# Nanobody mutations against an anti-sigma factor antagonist

The target is an anti-sigma factor antagonist from Planctomycetota.

Target sequence: MVVLELSGDIDLHRSVDLRSSLLETLGEQPAVTVINMREVGFMDSSGLATLVEAMQLSRRYGGQLKLVGISRRVRSIFEISRLDKIFQIYDNEAEALSG

Starting nanobody, numbered sequentially along the chain: QVKLEESGGGLVQAGRSLRLSCAASEHLSSLFLMGWFRQAPGKERESVAVIVGFINIISYADSVKGRFTISRDNAKKTLYLQMNSLKPEDTAVYYCAAIEDIRTLEYSWGQGTQVTVSS

In silico complex, binder last:
């Protein structure tokens, strides 16, 4: 299990670094990757695309990618775009580990 | 604000097909989200099919999955809804909708086009 901590607004510039970190992490093919978003206040389309890419890469090697602690604003973005139906989203790491 | 204009509605027999079009005033690639919604009499408006534009992810309501197809033609600034195997319960006013800016999550709506499916 690997945990990545994100913070602040995830925009185009921040998404480049995030993508690099995710690709490095997923290259080790962890069985479970947890992305902690508790300190993330906003995410634009580039951040969303990065998370979708990571989820798809994880699924290709049989891993799971789990999101925890998403804010109400970020959750609204996922719900309106229907991405909440394809991501595993939990309130905290304890719930993510039990599901 | 993006302006949206639907067309292609009408009266059609159950089991047949209909194609809706939505002309947009802006390039479709500049929109965060675009899609089709419908509202039957006395019911709340519900999503039918949506595209998250930048990442090109499409979602369908369970009731239309396998029968309806959303697509777009960027050159014509047009969103389509192909509706196959129509049922009387598909009868509704169909709306084209878009969200331009992910920061506000505000929908722009077309005027709607009536689809009536007779048995």
């Amino acid at each position: 299990m690997v945990v990545l901590e994100l913070s602040g607004d995830i925009d185009l510039h921040r998404s480049v670094d995030l993508r690099s970190s995710l690709l490095e992490t997923l290259g080790e093919q962890p069985a479970v990757t947890v992305i902690n978003m508790r300190e993330v206040g906003f995410m634009d389309s580039s951040g969303l695309a990065t998370l979708v890419e990571a989820m798809q890469l994880s699924r290709r090697y049989g891993g799971q990618l789990k999101l925890v602690g998403i804010s109400r604003r970020v959750r609204s973005i996922f719900e309106i775009s229907r991405l909440d139906k394809i991501f595993q989203i939990y309130d905290n790491e304890a719930e993510a580990l039990s599901g | 604000q993006v302006k949206l204009e639907e067309s292609g509605g009408g009266l059609v027999q159950a089991g047949r097909s209909l194609r809706l079009s939505c002309a947009a005033s802006e390039h479709l690639s500049s929109l965060f989200l675009m899609g089709w919604f419908r509202q039957a009499p006395g019911k709340e408006r519900e999503s039918v099919a949506v595209i998250v534009g930048f990442i090109n992810i499409i979602s369908y309501a369970d009731s239309v999955k396998g029968r309806f197809t959303i697509s777009r033609d960027n050159a014509k600034k047009t969103l389509y809804l192909q509706m196959n195997s129509l049922k009387p319960e598909d009868t509704a006013v169909y709306y084209c909708a878009a969200i331009e800016d992910i920061r506000t999550l505000e929908y722009s709506w077309g005027q709607g086009t009536q689809v009536t499916v007779s048995s």

Every structure and every effect on binding described here comes from computer prediction, and none has been measured.

## Side chains of CDR2 and CDR1

Q: What happens when the binder's Phe54, in CDR2, is mutated to Asp?

A: The mutation is predicted to be tolerated. Phe54 rests on the target's helical Ser45 and Ala49, whereas Asp makes no lasting contact. Binder residues Phe32 and Ile55 now touch Ser45, which may make up for the missing ring. The starting sequence remains the best design so far.

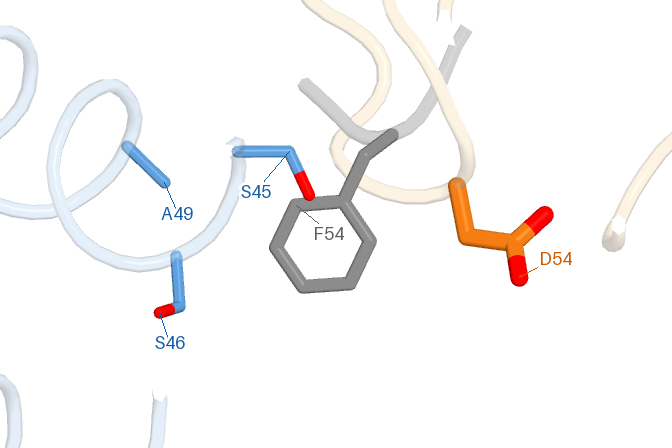
Phe54 to Asp near Ser45, Ser46 and Ala49, with the old side chain gray, the new one orange and target residues blue. These views use one predicted model apiece and draw its polar contacts as dashes; the text counts only contacts that most of the models share.

Q: How does the binder fare with Ser59 to Arg, also in CDR2?

A: Computed binding goes down. Ser59 lies against Arg82 in a target loop, and the mutant cannot be placed on the target with confidence. A long, positive side chain would plausibly crowd and repel that arginine, so Ser59 stays.

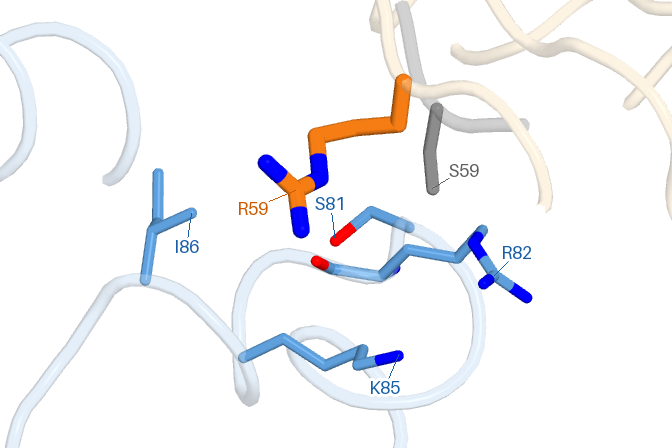
Ser59 to Arg, with the target's Ser81, Arg82, Lys85 and Ile86.

Q: What does Phe32 to Arg do in the binder's CDR1?

A: The predicted effect is negative, and Phe32 is kept. Its ring meets the target's Leu48, while the Arg mutant has no reliable binding position. Arginine probably lacks the broad, nonpolar face that suits this hydrophobic spot.

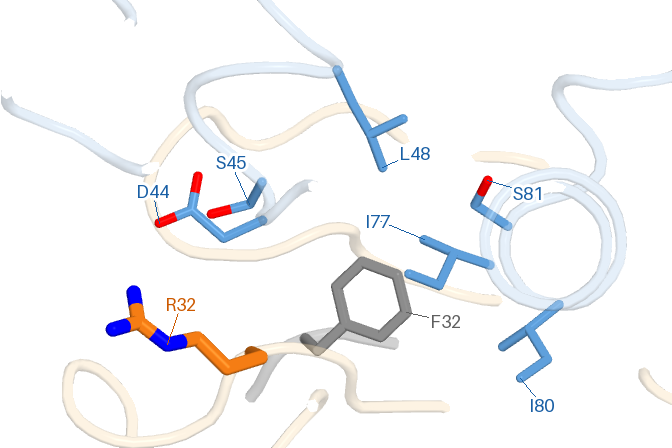
Phe32 to Arg among target residues including Leu48, Ile77 and Ile80.

## CDR3 along the target's surface

Q: What follows from Ile99 to Val in the binder's CDR3?

A: Computed binding holds about level. Both side chains touch the target's helical Ile80. Valine is one carbon smaller but similarly branched and nonpolar, which seems enough for this contact. With no gain, Ile99 stays.

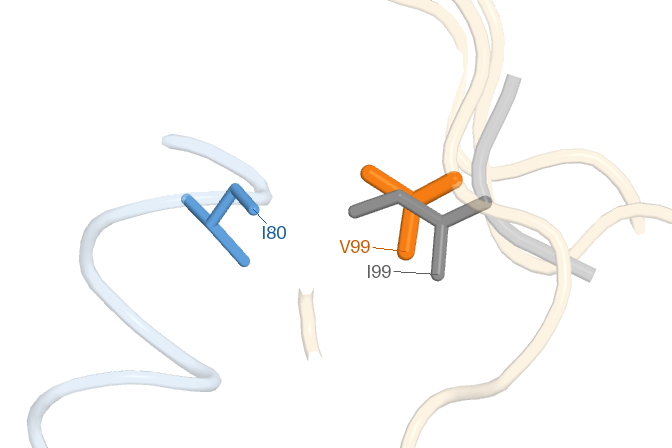
Ile99 to Val beside the target's Ile80.

Q: How does the binder respond to Ile102 to Trp?

A: This mutation is predicted to be damaging and is dropped. Ile102 fits against the target's Asp44, in a loop, and Ile77, in a helix. With Trp the modelled complex becomes uncertain, perhaps because the double ring is too bulky for that space.

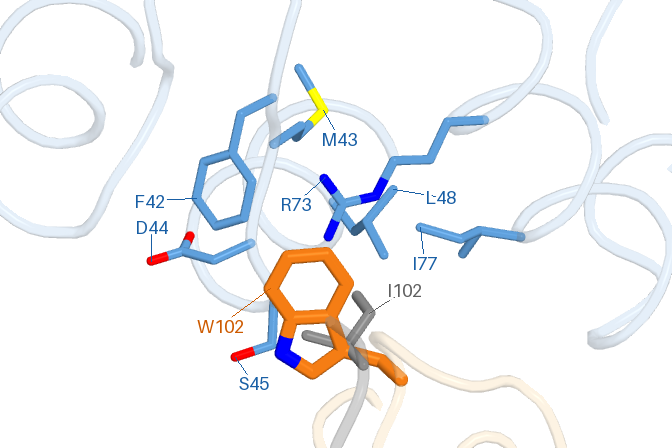
Ile102 to Trp, with target residues including Phe42, Asp44, Arg73 and Ile77.

Q: What is the effect of Tyr107 to Leu, further along the binder's CDR3?

A: Computed binding goes down, so Tyr107 remains. Tyrosine helps cover the target's Ile80, and no dependable arrangement emerges for the mutant. Leucine is hydrophobic too, so the reach or flat shape of the ring may be what matters.

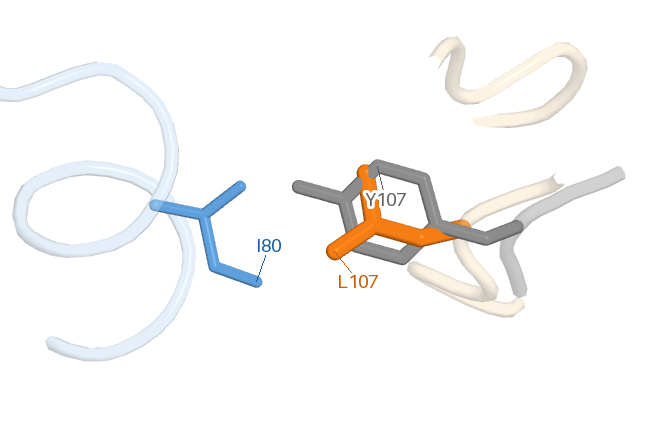
Tyr107 to Leu next to the target's Ile80.

## Facing the target's Ser81, Ala49 and Val52

Q: What comes of Leu33 to Met in the binder's CDR1?

A: The predicted effect is negative, and the mutation is discarded. Leu33 sits against the target's Ser81, but the Met mutant's placement is unclear. Methionine is similar in size, though unbranched and more flexible, so it may fill this spot less snugly.

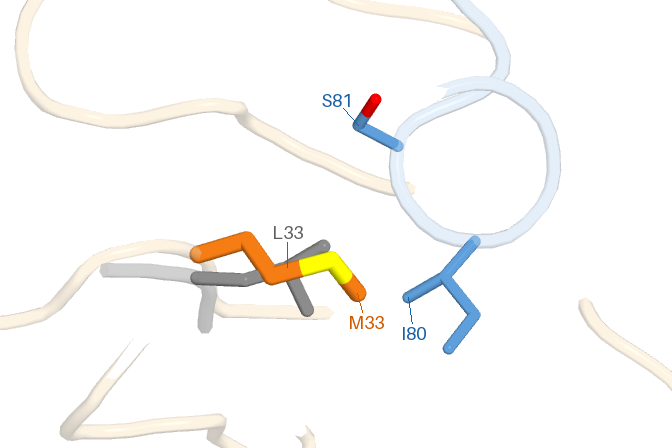
Leu33 to Met near the target's Ile80 and Ser81.

Q: What does Ile57 to Pro do in the binder's CDR2?

A: Computed binding goes down, and Ile57 stays. Isoleucine touches the target's hydrophobic Val52 and Leu83, while the Pro mutant yields no trustworthy complex. Proline offers less reach and restricts the backbone, and either could disturb the fit.

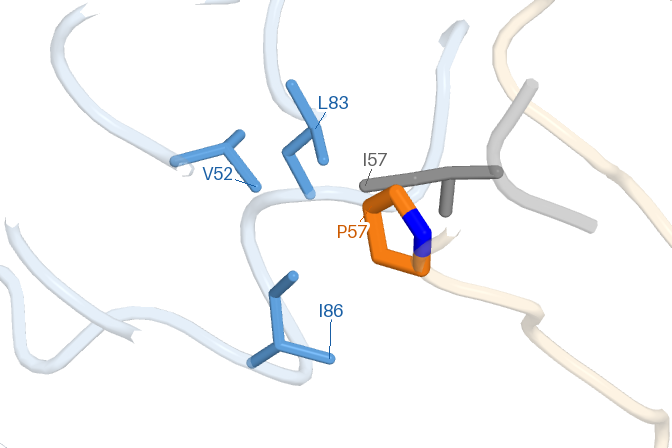
Ile57 to Pro, with the target's Val52, Leu83 and Ile86.

Q: How does Ile55 to Tyr, in the same binder loop, turn out?

A: It is predicted to be damaging and is not kept. Ile55 meets the target's small Ala49, and the Tyr mutant has no well-defined position on the target. A larger ring with a polar tip may be hard to accommodate so close to the helix.

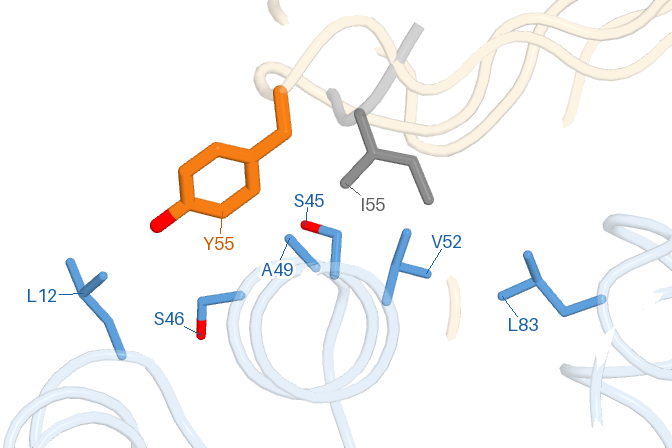
Ile55 to Tyr among target residues including Ser45, Ala49, Val52 and Leu83.

Q: What happens with the binder's Ile57 mutated to Ser?

A: The predicted effect is negative, leaving the starting sequence as the best design so far. The model no longer settles on a complex. Small, polar serine probably cannot replace isoleucine against the target's Val52 and Leu83. Together with Pro, this suggests a need for substantial nonpolar surface here.

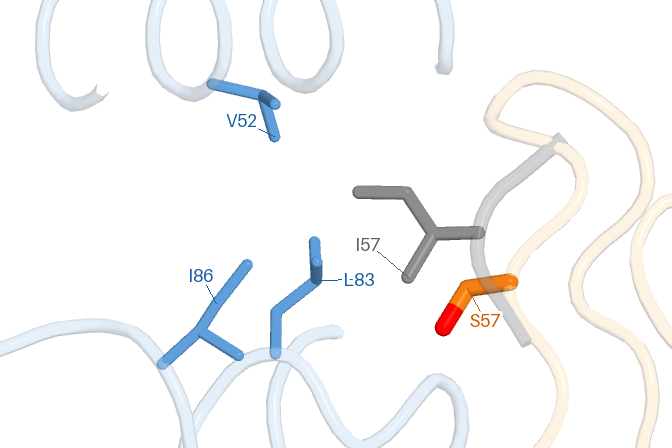
Ile57 to Ser facing the target's Val52, Leu83 and Ile86.

## CDR3 and CDR2 around the interface

Q: What is the result of Glu100 to Leu in the binder's CDR3?

A: Computed binding is essentially unchanged, and Glu100 stays. Neither side chain keeps in touch with the target, which probably explains why trading a negative charge for a hydrophobic group matters so little.

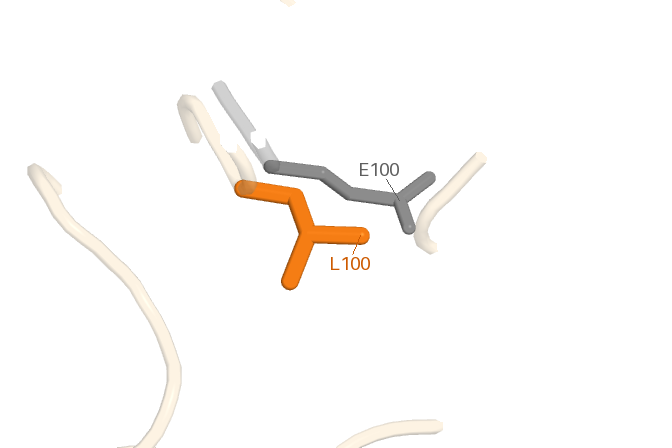
Glu100 to Leu, with no target residue close enough to be drawn.

Q: How does the binder fare with Ile57 to Phe?

A: Computed binding goes up. Where Ile touches the target's Val52 and Leu83, Phe gives up Val52, keeps Leu83 and reaches Arg82 and Ile86. A broad ring suits both the two hydrophobic side chains and the long stem of arginine, which may explain the gain. This mutant becomes the best design so far, and Phe57 is carried forward.

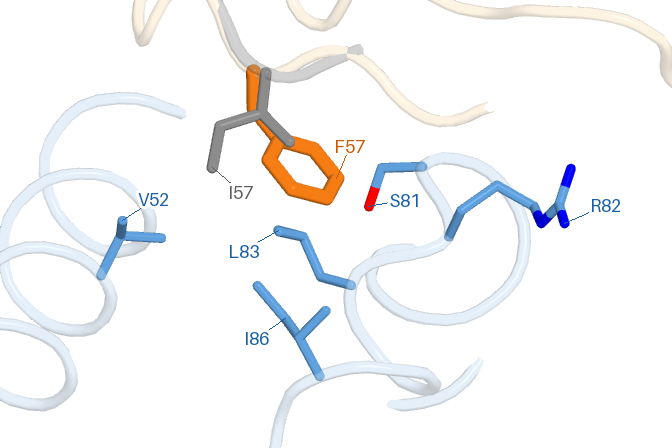
Ile57 to Phe, with the target's Val52, Ser81, Arg82, Leu83 and Ile86.

Q: With Phe57 in place, what does Arg103 to Met do in the binder's CDR3?

A: The predicted effect is neutral, so Arg103 stays. Arginine leans on the target's Phe42 but lies near the like charge of its Arg73. Met keeps Phe42, adds the target's Asp44 and makes a backbone hydrogen bond with Arg73. Elsewhere, the hydrogen bond to the target's Arg82 passes from the binder's framework Ser47 to its Ser59. Removing the apparent repulsion brings no net benefit.

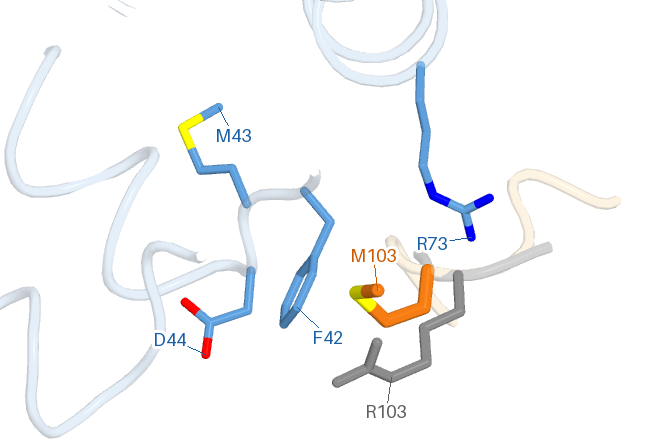
Arg103 to Met near the target's Phe42, Met43, Asp44 and Arg73.

## CDR2 and the helices opposite it

Q: What follows from Phe57 to Asp in the binder?

A: Computed binding goes down sharply, and the mutation is dropped. The ring's contacts with the target's Arg82, Leu83 and Ile86 give way to an uncertain complex. Asp could in principle pair with Arg82, but a short, charged group probably suits the hydrophobic Leu83 and Ile86 poorly.

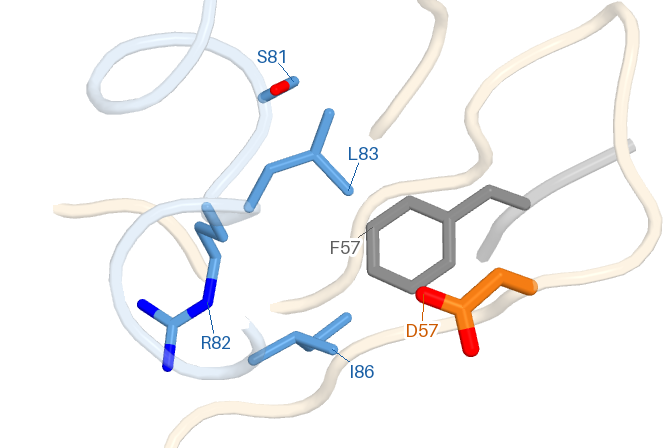
Phe57 to Asp, with the target's Ser81, Arg82, Leu83 and Ile86.

Q: And what about the binder's Phe57 to Leu?

A: This is predicted to be strongly damaging, so Phe57 remains. Leucine still touches the target's Leu83 and Ile86 but loses Arg82. Hydrophobic character alone appears insufficient to match the ring, whose flat face may be needed to span all three.

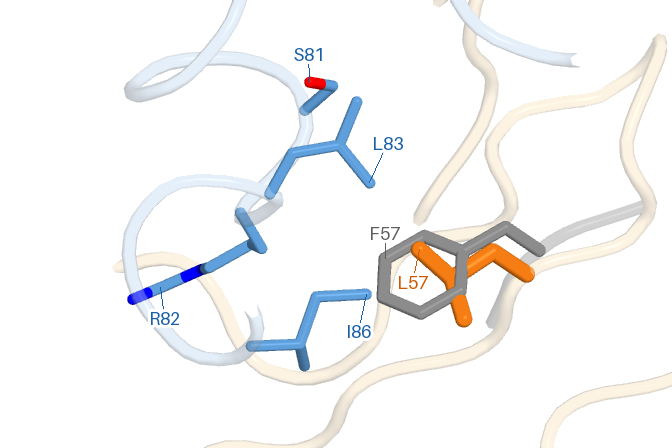
Phe57 to Leu beside the target's Ser81, Arg82, Leu83 and Ile86.

Q: How does the binder respond to Phe54 to Leu?

A: Computed binding stays much the same, and Phe54 is retained. In the best design so far, the ring touches the target's Ser45, Ser46 and Ala49, while Leu touches only Ser45. Since Asp is also predicted to be tolerated here, these contacts seem to contribute little.

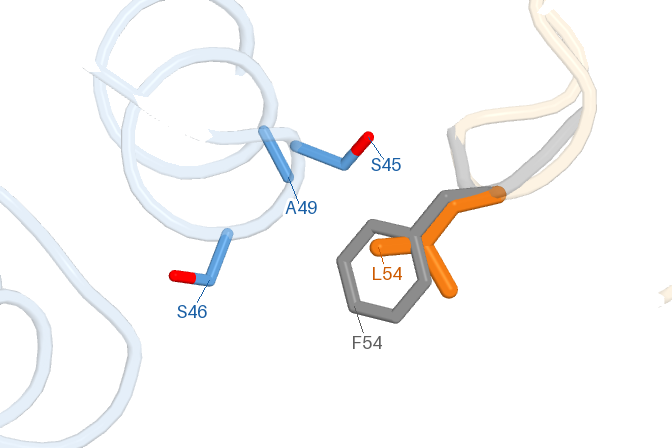
Phe54 to Leu near the target's Ser45, Ser46 and Ala49.

Q: What is the effect of Phe57 to Met in the binder?

A: The predicted effect is negative, and Phe57 stays. Methionine keeps the target's Leu83 but loses Arg82 and Ile86, again suggesting that a nonpolar chain cannot stand in for the ring. The contacts do not explain why Met fares less badly than Leu, which keeps more of them.

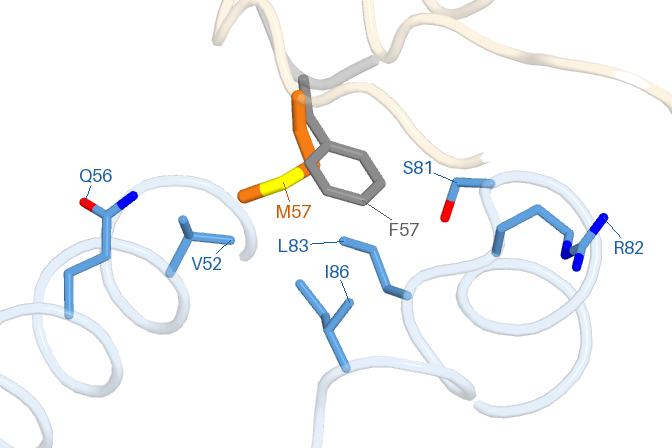
Phe57 to Met among target residues including Val52, Arg82, Leu83 and Ile86.

Q: What comes of Gly53 to Leu in the binder's CDR2?

A: The mutation is predicted to be advantageous. Neither residue makes a persistent contact with the target, so direct contacts do not account for the gain. Replacing flexible glycine might steady the loop that carries Ile55 and Phe57, but this is conjecture. Leu53 joins Phe57 in the new best design so far.

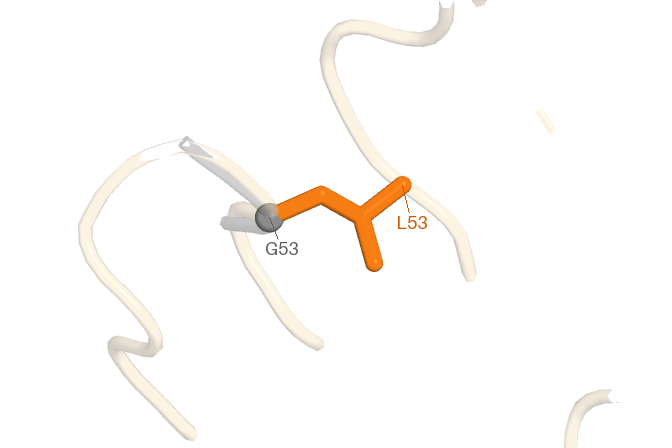
Gly53 to Leu, with no target residue near enough to be shown.

## CDR1 at the target's Leu48

Q: With Leu53 and Phe57 present, what does the binder's Phe32 to Ile do?

A: Computed binding goes down steeply, and Phe32 is kept. Phenylalanine rests against the target's Leu48, whereas the Ile mutant cannot be positioned reliably. Charged Arg and nonpolar Ile both fall short here, which suggests that the ring's size and shape matter.

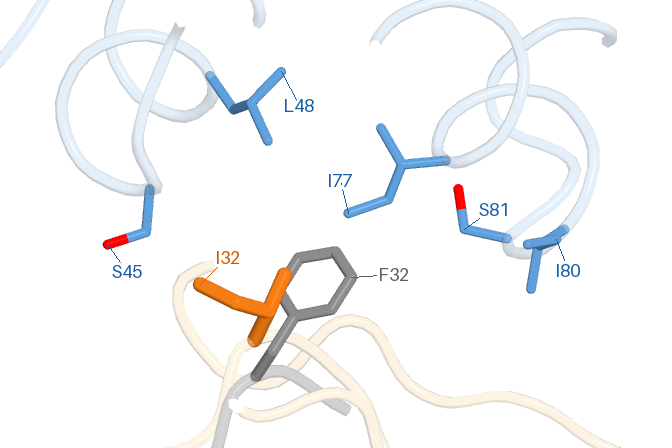
Phe32 to Ile, with the target's Ser45, Leu48, Ile77, Ile80 and Ser81.

## What this target wants from a binder

The best design overall carries Gly53 to Leu and Ile57 to Phe. Its predicted binding is far better than that of the starting nanobody, although its modelled interface is only moderately certain.

Final sequence: QVKLEESGGGLVQAGRSLRLSCAASEHLSSLFLMGWFRQAPGKERESVAVIVLFINFISYADSVKGRFTISRDNAKKTLYLQMNSLKPEDTAVYYCAAIEDIRTLEYSWGQGTQVTVSS

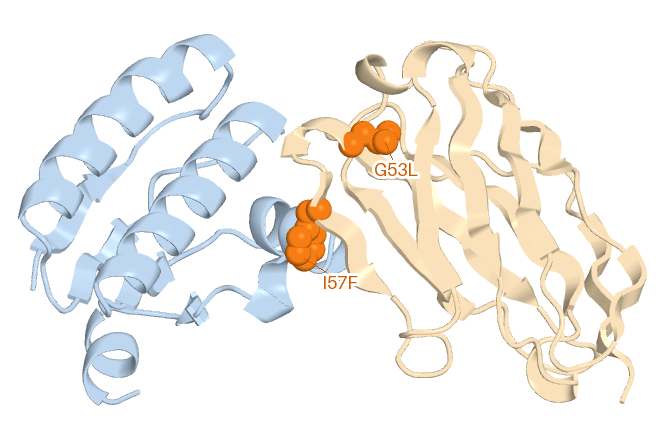
The whole final complex, with the target pale blue, the binder pale orange and the side chains that differ from the start as orange spheres.

The predictions favor closely fitted, mostly nonpolar side chains against the target's helices. Aromatic rings do best at three binder positions: Phe57 against the target's Arg82, Leu83 and Ile86, Phe32 against its Leu48, and Tyr107 against its Ile80. Branched hydrophobic residues are preferred at binder positions 33, 55 and 102, where Leu33 meets the target's Ser81, Ile55 its Ala49 and Leu83, and Ile102 its Asp44 and Ile77. The binder's Val52 and Leu105 also contribute contacts but are untested.

The predictions also favor small Ser at binder position 59 and Leu over Gly at 53, although Leu53 has no steady target contact. Positions 54, 99, 100 and 103 accept the substitutions tried without a computed gain. The changes to avoid are replacing the rings at 32, 57 or 107 with non-aromatic residues, putting bulky rings at 55 or 102, swapping Leu33 for Met, and placing a positive charge at 59, beside the target's Arg82.